# Mutating a nanobody against a Thermanaerothrix VOC domain protein

The target is a VOC domain-containing protein from Thermanaerothrix: MTPGFLGYRWLRRLLGNSANPTRGQLRQICLRVENLPLQRALFHEALGLPLLPPLKEKQVTFCLGDNLYLTLQEASLSEPNPSFPEIELTFEVTDLARVQSHLRLNGYNLERDAGGDLWYHPRSRIGVRLKPGSIPPASEGEGP

The starting nanobody, numbered sequentially like the target: EVQLVESGGGLVQAGGSLRLSCVASGITISNNYMAWYRQPPGNERDWVATIYRGSTTYADSVKGRFTVSRDNAKNTLYLQMNSLEPEDTATYYCWDADTNIWGQGTLVTVSS

Backbone model:
Amino acid sequence: MTPGFLGYRWLRRLLGNSANPTRGQLRQICLRVENLPLQRALFHEALGLPLLPPLKEKQVTFCLGDNLYLTLQEASLSEPNPSFPEIELTFEVTDLARVQSHLRLNGYNLERDAGGDLWYHPRSRIGVRLKPGSIPPASEGEGP
Amino acid sequence: EVQLVESGGGLVQAGGSLRLSCVASGITISNNYMAWYRQPPGNERDWVATIYRGSTTYADSVKGRFTVSRDNAKNTLYLQMNSLEPEDTATYYCWDADTNIWGQGTLVTVSS
Repeated sequence: MTPGFLGYRWLRRLLGNSANPTRGQLRQICLRVENLPLQRALFHEALGLPLLPPLKEKQVTFCLGDNLYLTLQEASLSEPNPSFPEIELTFEVTDLARVQSHLRLNGYNLERDAGGDLWYHPRSRIGVRLKPGSIPPASEGEGP
Repeated sequence: EVQLVESGGGLVQAGGSLRLSCVASGITISNNYMAWYRQPPGNERDWVATIYRGSTTYADSVKGRFTVSRDNAKNTLYLQMNSLEPEDTATYYCWDADTNIWGQGTLVTVSS
């Protein structure tokens, strides 16, 4: 097994070695699947990925390491439809407005759903979500 | 060399409060998906609370009584437990999703 297969982080580091101020960092992959128990068995039981609480009836999330998450959502899949992506990628970006403007100029549409803003293109099977990059606060959660 | 070390457990009467700490070493836990679990005597480990960045969630049995928080400068996760009940008696563990590492646990005993 080559070291280049240590996960997506190594590939992203290679691709982002240029001085690009609008780097995107992948944070989440969401896949819509028809057989959630089968896919859960693959990722959790066979591949050993930890399940993230809370557990939900029609959704499971795994940690892939390095703050990268894989979410499987149970869904009844019809034939592939470019206007309804089966794969969603969530990126953390340093310049949100600039990336949003680029997507709009290149024919991406914006739809709002329960997960927030979803960017998609009629000729693509991949939806994109964007989060602003931020420095973590000194404390998180609710104190007493 | 990655470690999570819980502390703050002990004996407390029903209605009392405790604050648990989980100090991380060998990793920086800011931005990490982390959780508290508990294992009552003779039972399976149950999920208690989760924190990810500024978002927190709780098991129904502890909602409104327990609060999870994280001090990123001290690399420490906390669980504030109020209005404790005898059924809260358990060994409490912290867990980090990125490393899949568990702490050794800290025992909380709530007497009636």

None of these binders has been made or tested; all structures and binding effects are computed predictions.

## The binder's CDR loops

Is T28I, in the binder's CDR1, a favourable change? It is predicted to be neutral. Neither threonine nor isoleucine makes steady contact with the target, so the added hydrophobic surface presumably has nothing to settle against. The starting nanobody remains the reference, the best design so far.

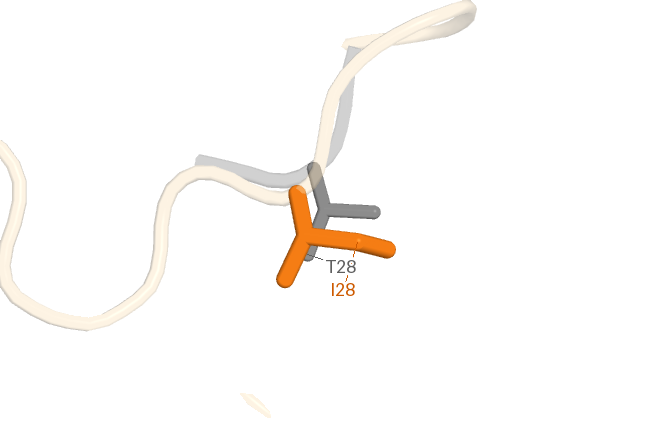
T28I, with the old side chain gray and the new one orange; target residues, blue in the close-ups, are too distant to appear here. Here and below, any dashes link polar atoms that lie close in one sampled model; the text counts only contacts that most of the models share.

How does Y33R in CDR1, paired with Y52F in CDR2, rate for affinity? Strongly negative, by prediction, and both are dropped. In the reference, the binder's Y33 packs against the target's L52 and Y69 and hydrogen-bonds to its P53 backbone, while the binder's Y52 also leans on Y69. The double mutant cannot be placed reliably, and this design alone cannot separate the two mutations.

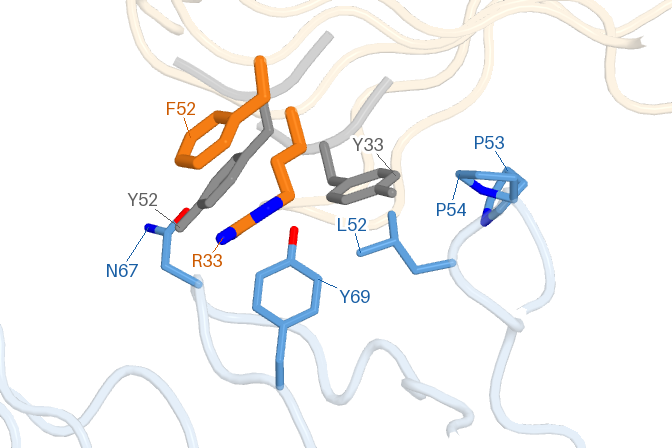
Y33R and Y52F with target residues L52, P53, P54, N67 and Y69.

Is binding gained or reduced with R53F in CDR2 plus A97S in CDR3? Gained, in the model, making this the new reference. The binder's R53 forms a salt bridge with the target's E92 but sits near its like-charged R27. Phenylalanine removes that conflict and packs against R27, E92 and K131, whose long side chains offer carbon surface despite their charges. Meanwhile the binder's residue 97 trades packing on the target's C63 for contact with L52 and a hydrogen bond to Y69.

The pose shifts too. New hydrogen bonds join the binder's N31 to the target's E92 and the binder's Y52 to the target's R27 backbone, while packing on the target's P136 and E140 is lost. Neither mutation can take the credit on this evidence alone.

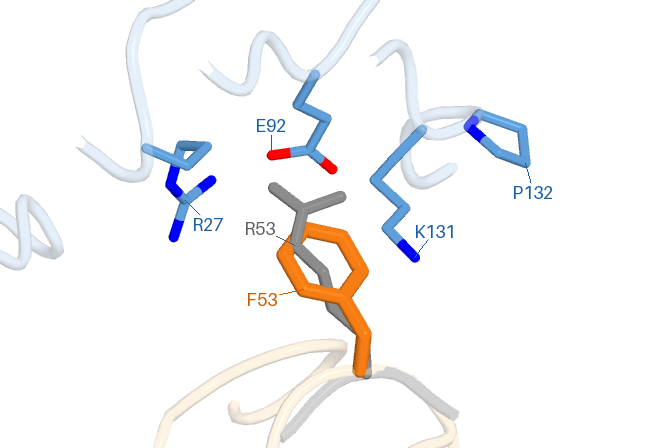
R53F with target residues R27, E92, K131 and P132, the old binder laid onto the new pose.

Would F53L be favourable for binding? No, the prediction is unfavourable, so F53 stays. Of the target's R27, E92 and K131, leucine reaches only K131. Being hydrophobic seems insufficient here: a broad, flat ring can span side chains that a smaller, branched group cannot.

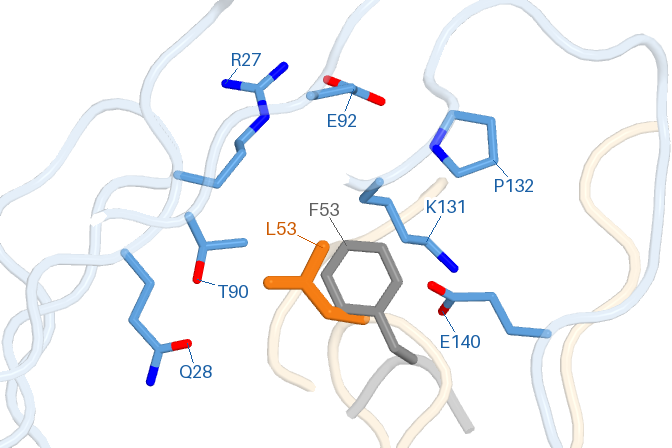
F53L with target residues including R27, E92 and K131.

## Along the target's loops

Are Y33I and the CDR3 mutation D98S together positive, negative or null? Their predicted effect is strongly negative, and neither is kept. The reference's Y33 touches the target's L52, T61 and Y69 and bonds to its P53 backbone, while the binder's D98 hydrogen-bonds to the backbone of the target's D66 and N67. No dependable pose emerges with both replaced, and either loss could be responsible.

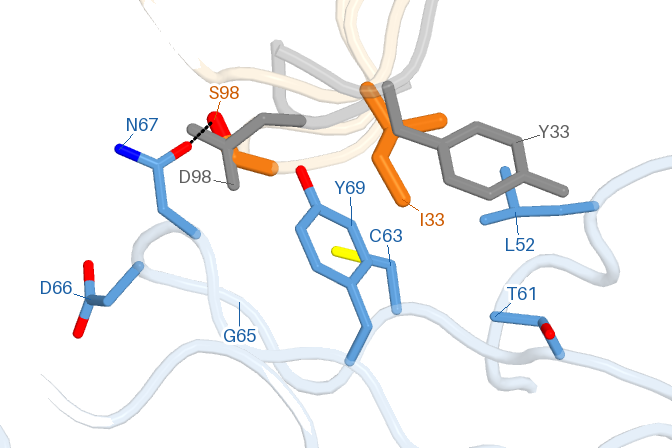
Y33I and D98S with target residues including L52, T61, D66, N67 and Y69.

Does T50V, in CDR2, gain or lose binding? It gains predicted binding and joins the reference. Threonine only grazes the target's P53 and P54, whereas valine packs against both. The two side chains are nearly the same shape, but valine has a methyl in place of the hydroxyl, which probably suits the nonpolar proline rings better.

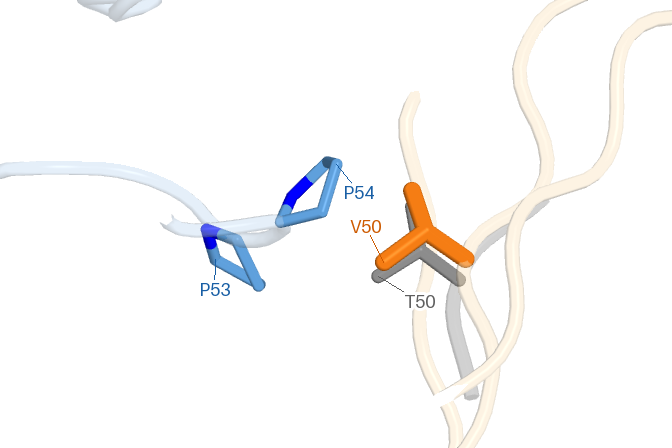
T50V with the target's P53 and P54.

Could F53W, combined with W95Y in CDR3, be a favourable change? No, the pair is computed to be unfavourable and is set aside. Tryptophan at 53 keeps the target's E92 and K131 but misses R27. At 95, tryptophan packs on the target's L52 and P53, while the smaller tyrosine only brushes L52. The binder's N31 also loses its hydrogen bond to the target's E92, though its N32 gains one to N67. Packing thins at both sites, so either mutation may contribute.

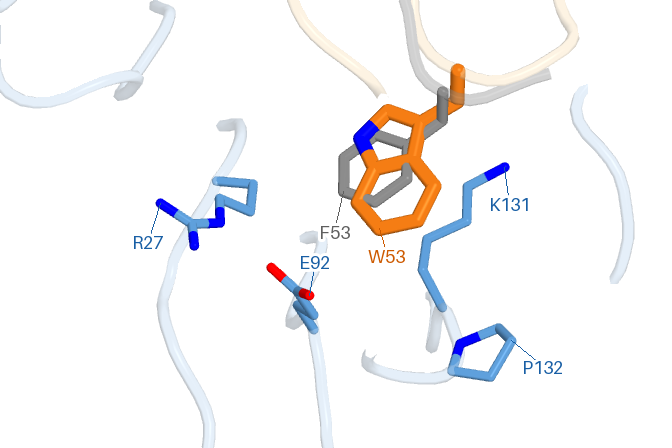
F53W with target residues R27, E92, K131 and P132.

Where does D98V fall for affinity? Far on the negative side, in the prediction, so D98 is retained. Valine still touches the target's N67 but gives up the hydrogen bonds to the D66 and N67 backbone. Aspartate can accept bonds from backbone NH groups and valine's side chain cannot, which likely explains the drop. A new bond from the binder's N32 to the target's N67 does not compensate.

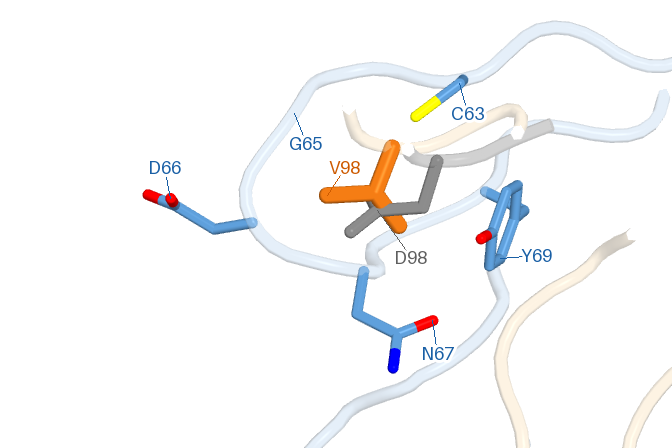
D98V with target residues C63, G65, D66, N67 and Y69.

Is binding gained or reduced with S30L in CDR1 alongside D98Y? Reduced, the model says, and the reference stands. Leucine turns a glancing touch on the target's S134 into packing, and the binder's N32 again bonds to the target's N67. Tyrosine lies against the target's D66 and N67 without aspartate's backbone hydrogen bonds. That loss echoes D98V and is a plausible cause, though the effect of S30L alone is unknown.

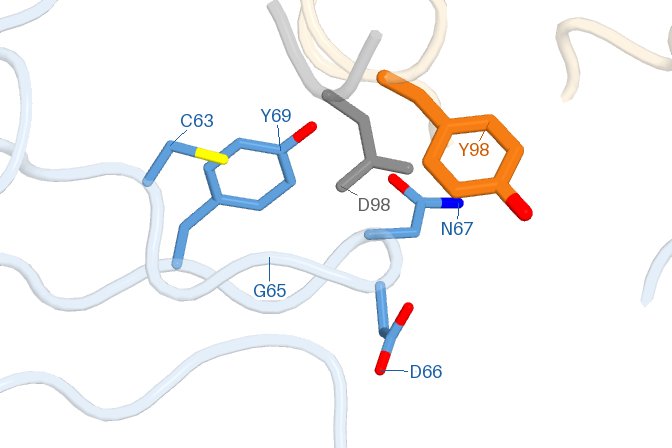
D98Y with target residues C63, G65, D66, N67 and Y69.

## Across the target's strands

Is Y52F favourable on its own? Yes, it is predicted to be, and it enters the reference. The ring still packs on the target's Q28 and Y69, but the hydrogen bond to its R27 backbone disappears. Elsewhere, the binder's N32 bonds to the target's N67, and D98 stops packing on the target's D66.

The contacts don't fully explain the gain, since that N32 bond also appears in poorer designs. Perhaps the hydroxyl costs more to pull out of water than its bond repays. The result also casts suspicion on Y33R in the earlier pairing, though the surrounding binder has since changed.

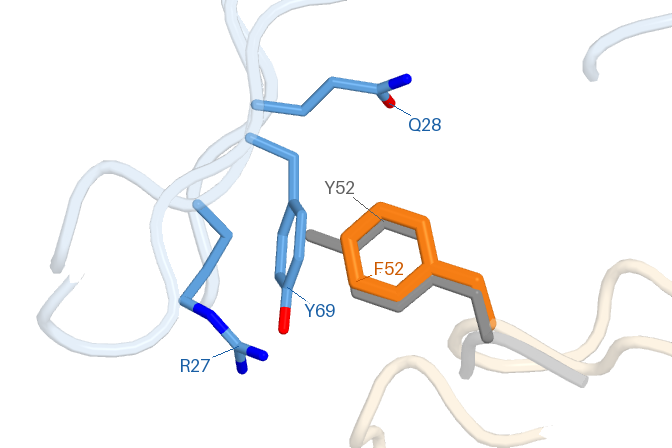
Y52F with the target's R27, Q28 and Y69.

How does Y33R rate by itself? Negative for predicted affinity, so tyrosine stays. Arginine preserves the hydrogen bond to the target's P53 backbone and the packing on T61 and Y69, but loses packing on L52 and P53. The binder's W47 picks up the target's L55, to no net benefit. A flexible, charged chain appears to fill this largely nonpolar site less well than a ring.

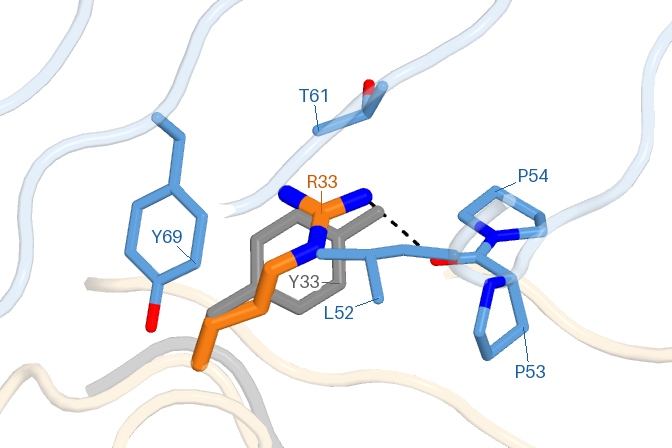
Y33R with target residues L52, P53, P54, T61 and Y69.

What happens to binding when F53R restores the original arginine? It is sharply reduced in the prediction, and the reversal is discarded. With the ring gone from the target's R27, E92 and K131, no convincing pose remains. A positive charge near R27 and K131 may be hard to accommodate, and the result suggests that phenylalanine mattered in the earlier R53F and A97S gain.

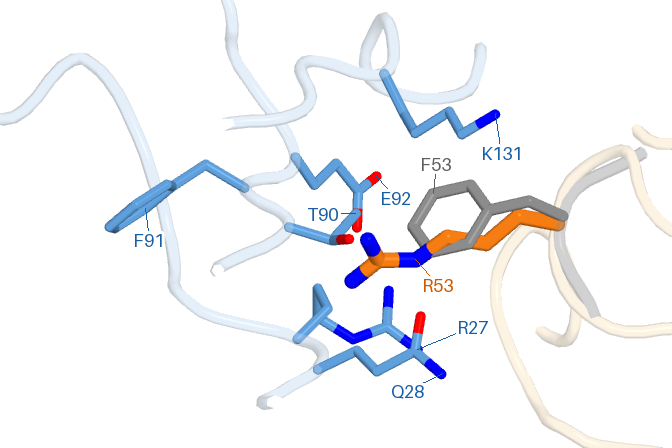
F53R with target residues including R27, E92 and K131, the variant laid onto the earlier design's pose.

Is the opposite charge, F53D, a favourable change? No, it is modelled as very unfavourable and is not kept. Aspartate forms a salt bridge with the target's K131 but leaves R27 and E92. The pose shifts, and the binder's N31 and N32 lose their hydrogen bonds to the target's R27, E92 and N67. New contacts with the target's Y69 and C63 do not make up the difference. Across the variants at 53, covering all three target side chains seems to matter more than pairing with one charge.

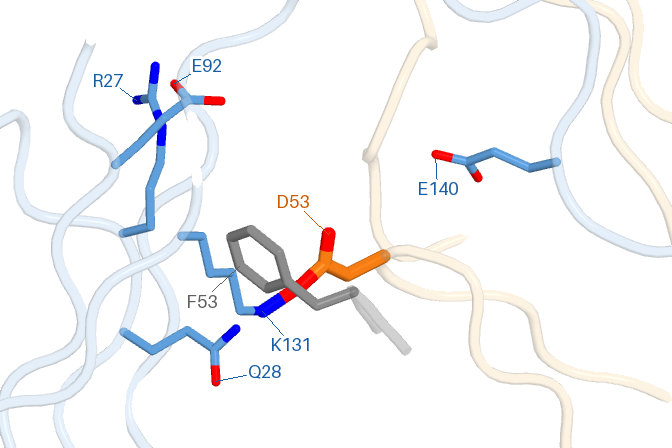
F53D with target residues including R27, E92 and K131.

Is Y33V positive, negative or null? Heavily negative, by computation, leaving the reference unchanged. Tyrosine touches the target's L52, P53, T61 and Y69, while the valine design has no trustworthy pose to inspect. Valine is probably too short to bridge those residues, and it has no hydroxyl to offer the P53 backbone.

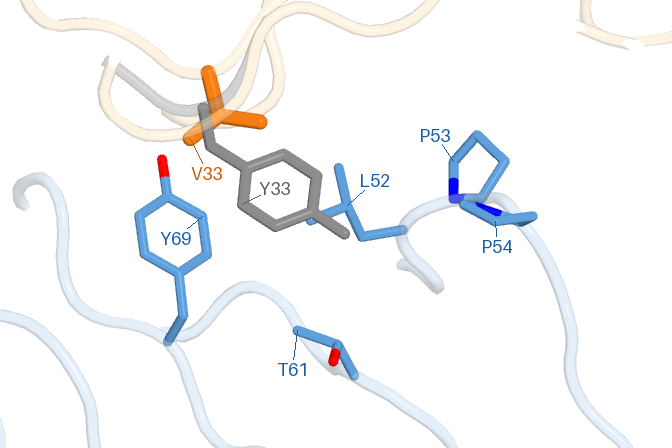
Y33V with target residues L52, P53, P54, T61 and Y69.

## Beside the target's N67 and Y69

Is binding gained or reduced when S97A brings back alanine? Neither; predicted binding is about the same, and the reference keeps serine. A hydrogen bond to the target's Y69 gives way to packing on that residue, and the binder's D98 adds a backbone hydrogen bond to it. Either small side chain seems acceptable, which further points to R53F as the main source of the earlier joint gain.

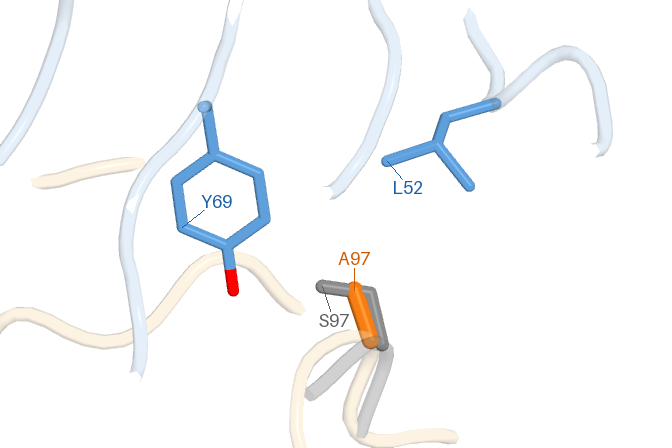
S97A with the target's L52 and Y69.

Would N32K, in CDR1, favour binding? It is expected neither to help nor to harm, so N32 remains. Lysine hydrogen-bonds to the target's N67 just as asparagine does, and the binder's D98 regains packing on the target's D66. With the bond preserved, the extra length and charge apparently matter little.

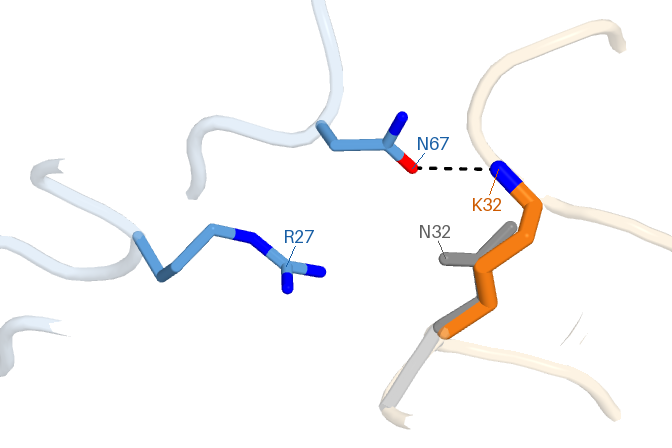
N32K with the target's R27 and N67.

How should Y33M be rated for affinity? Its predicted effect is strongly negative, and it is not adopted. Methionine packs on the target's L52, T61 and Y69 and makes a backbone hydrogen bond to Y69, while the binder's D98 gains contact with the target's C63. But both the packing and the hydrogen bond at the target's P53 vanish. Arginine keeps that bond and suffers less, which suggests that tyrosine's polar tip matters along with its ring.

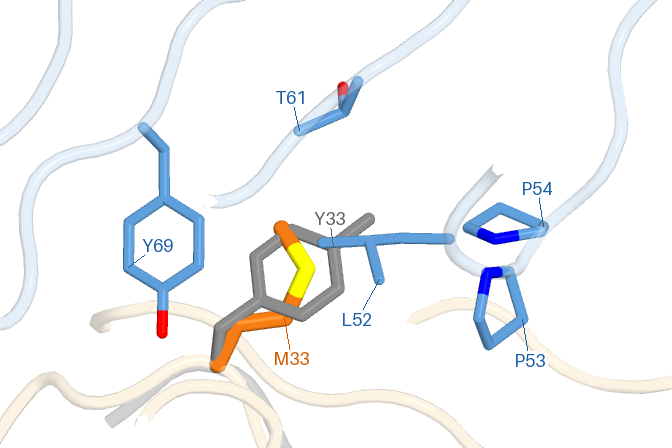
Y33M with target residues L52, P53, P54, T61 and Y69.

## What this target wants from a binder

The best design carries T50V, Y52F, R53F and A97S, and is predicted, with a confidently modelled interface, to bind far better than the starting nanobody: EVQLVESGGGLVQAGGSLRLSCVASGITISNNYMAWYRQPPGNERDWVAVIFFGSTTYADSVKGRFTVSRDNAKNTLYLQMNSLEPEDTATYYCWDSDTNIWGQGTLVTVSS

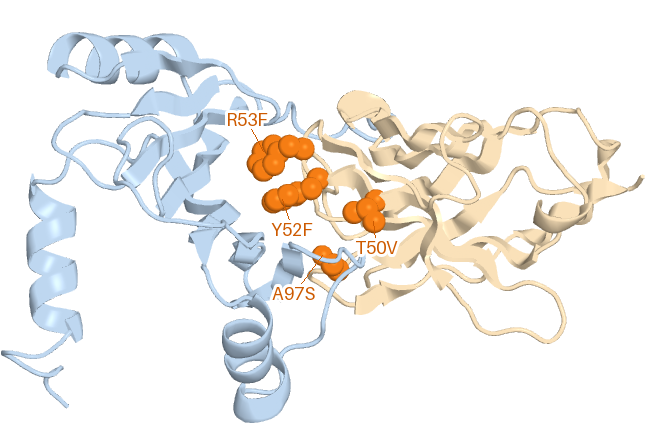
The final complex, with the target pale blue, the binder pale orange and the side chains that differ from the start as orange spheres.

The predictions favor nonpolar cover for the target's L52, P53 and P54, supplied by the binder's V50 and W95 and its framework residues Y37 and W47. They favor tyrosine at binder position 33, spanning the target's L52, P53, T61 and Y69 while bonding to the P53 backbone. Phenylalanine is preferred at binder position 52, against the target's Q28 and Y69, and at 53, across R27, E92 and K131.

Among polar contacts, the models favor aspartate at binder position 98 for the target's D66 and N67 backbone, and the best design also has N31 bonding to the target's R27 and E92. There is more freedom at binder positions 32, where asparagine or lysine reaches the target's N67, and 97, where serine or alanine meets its Y69.

The changes to avoid, by these predictions, are replacing the binder's Y33 with an aliphatic or charged residue, putting leucine or a charge at 53, and trading the hydrogen bonds of D98 for packing alone.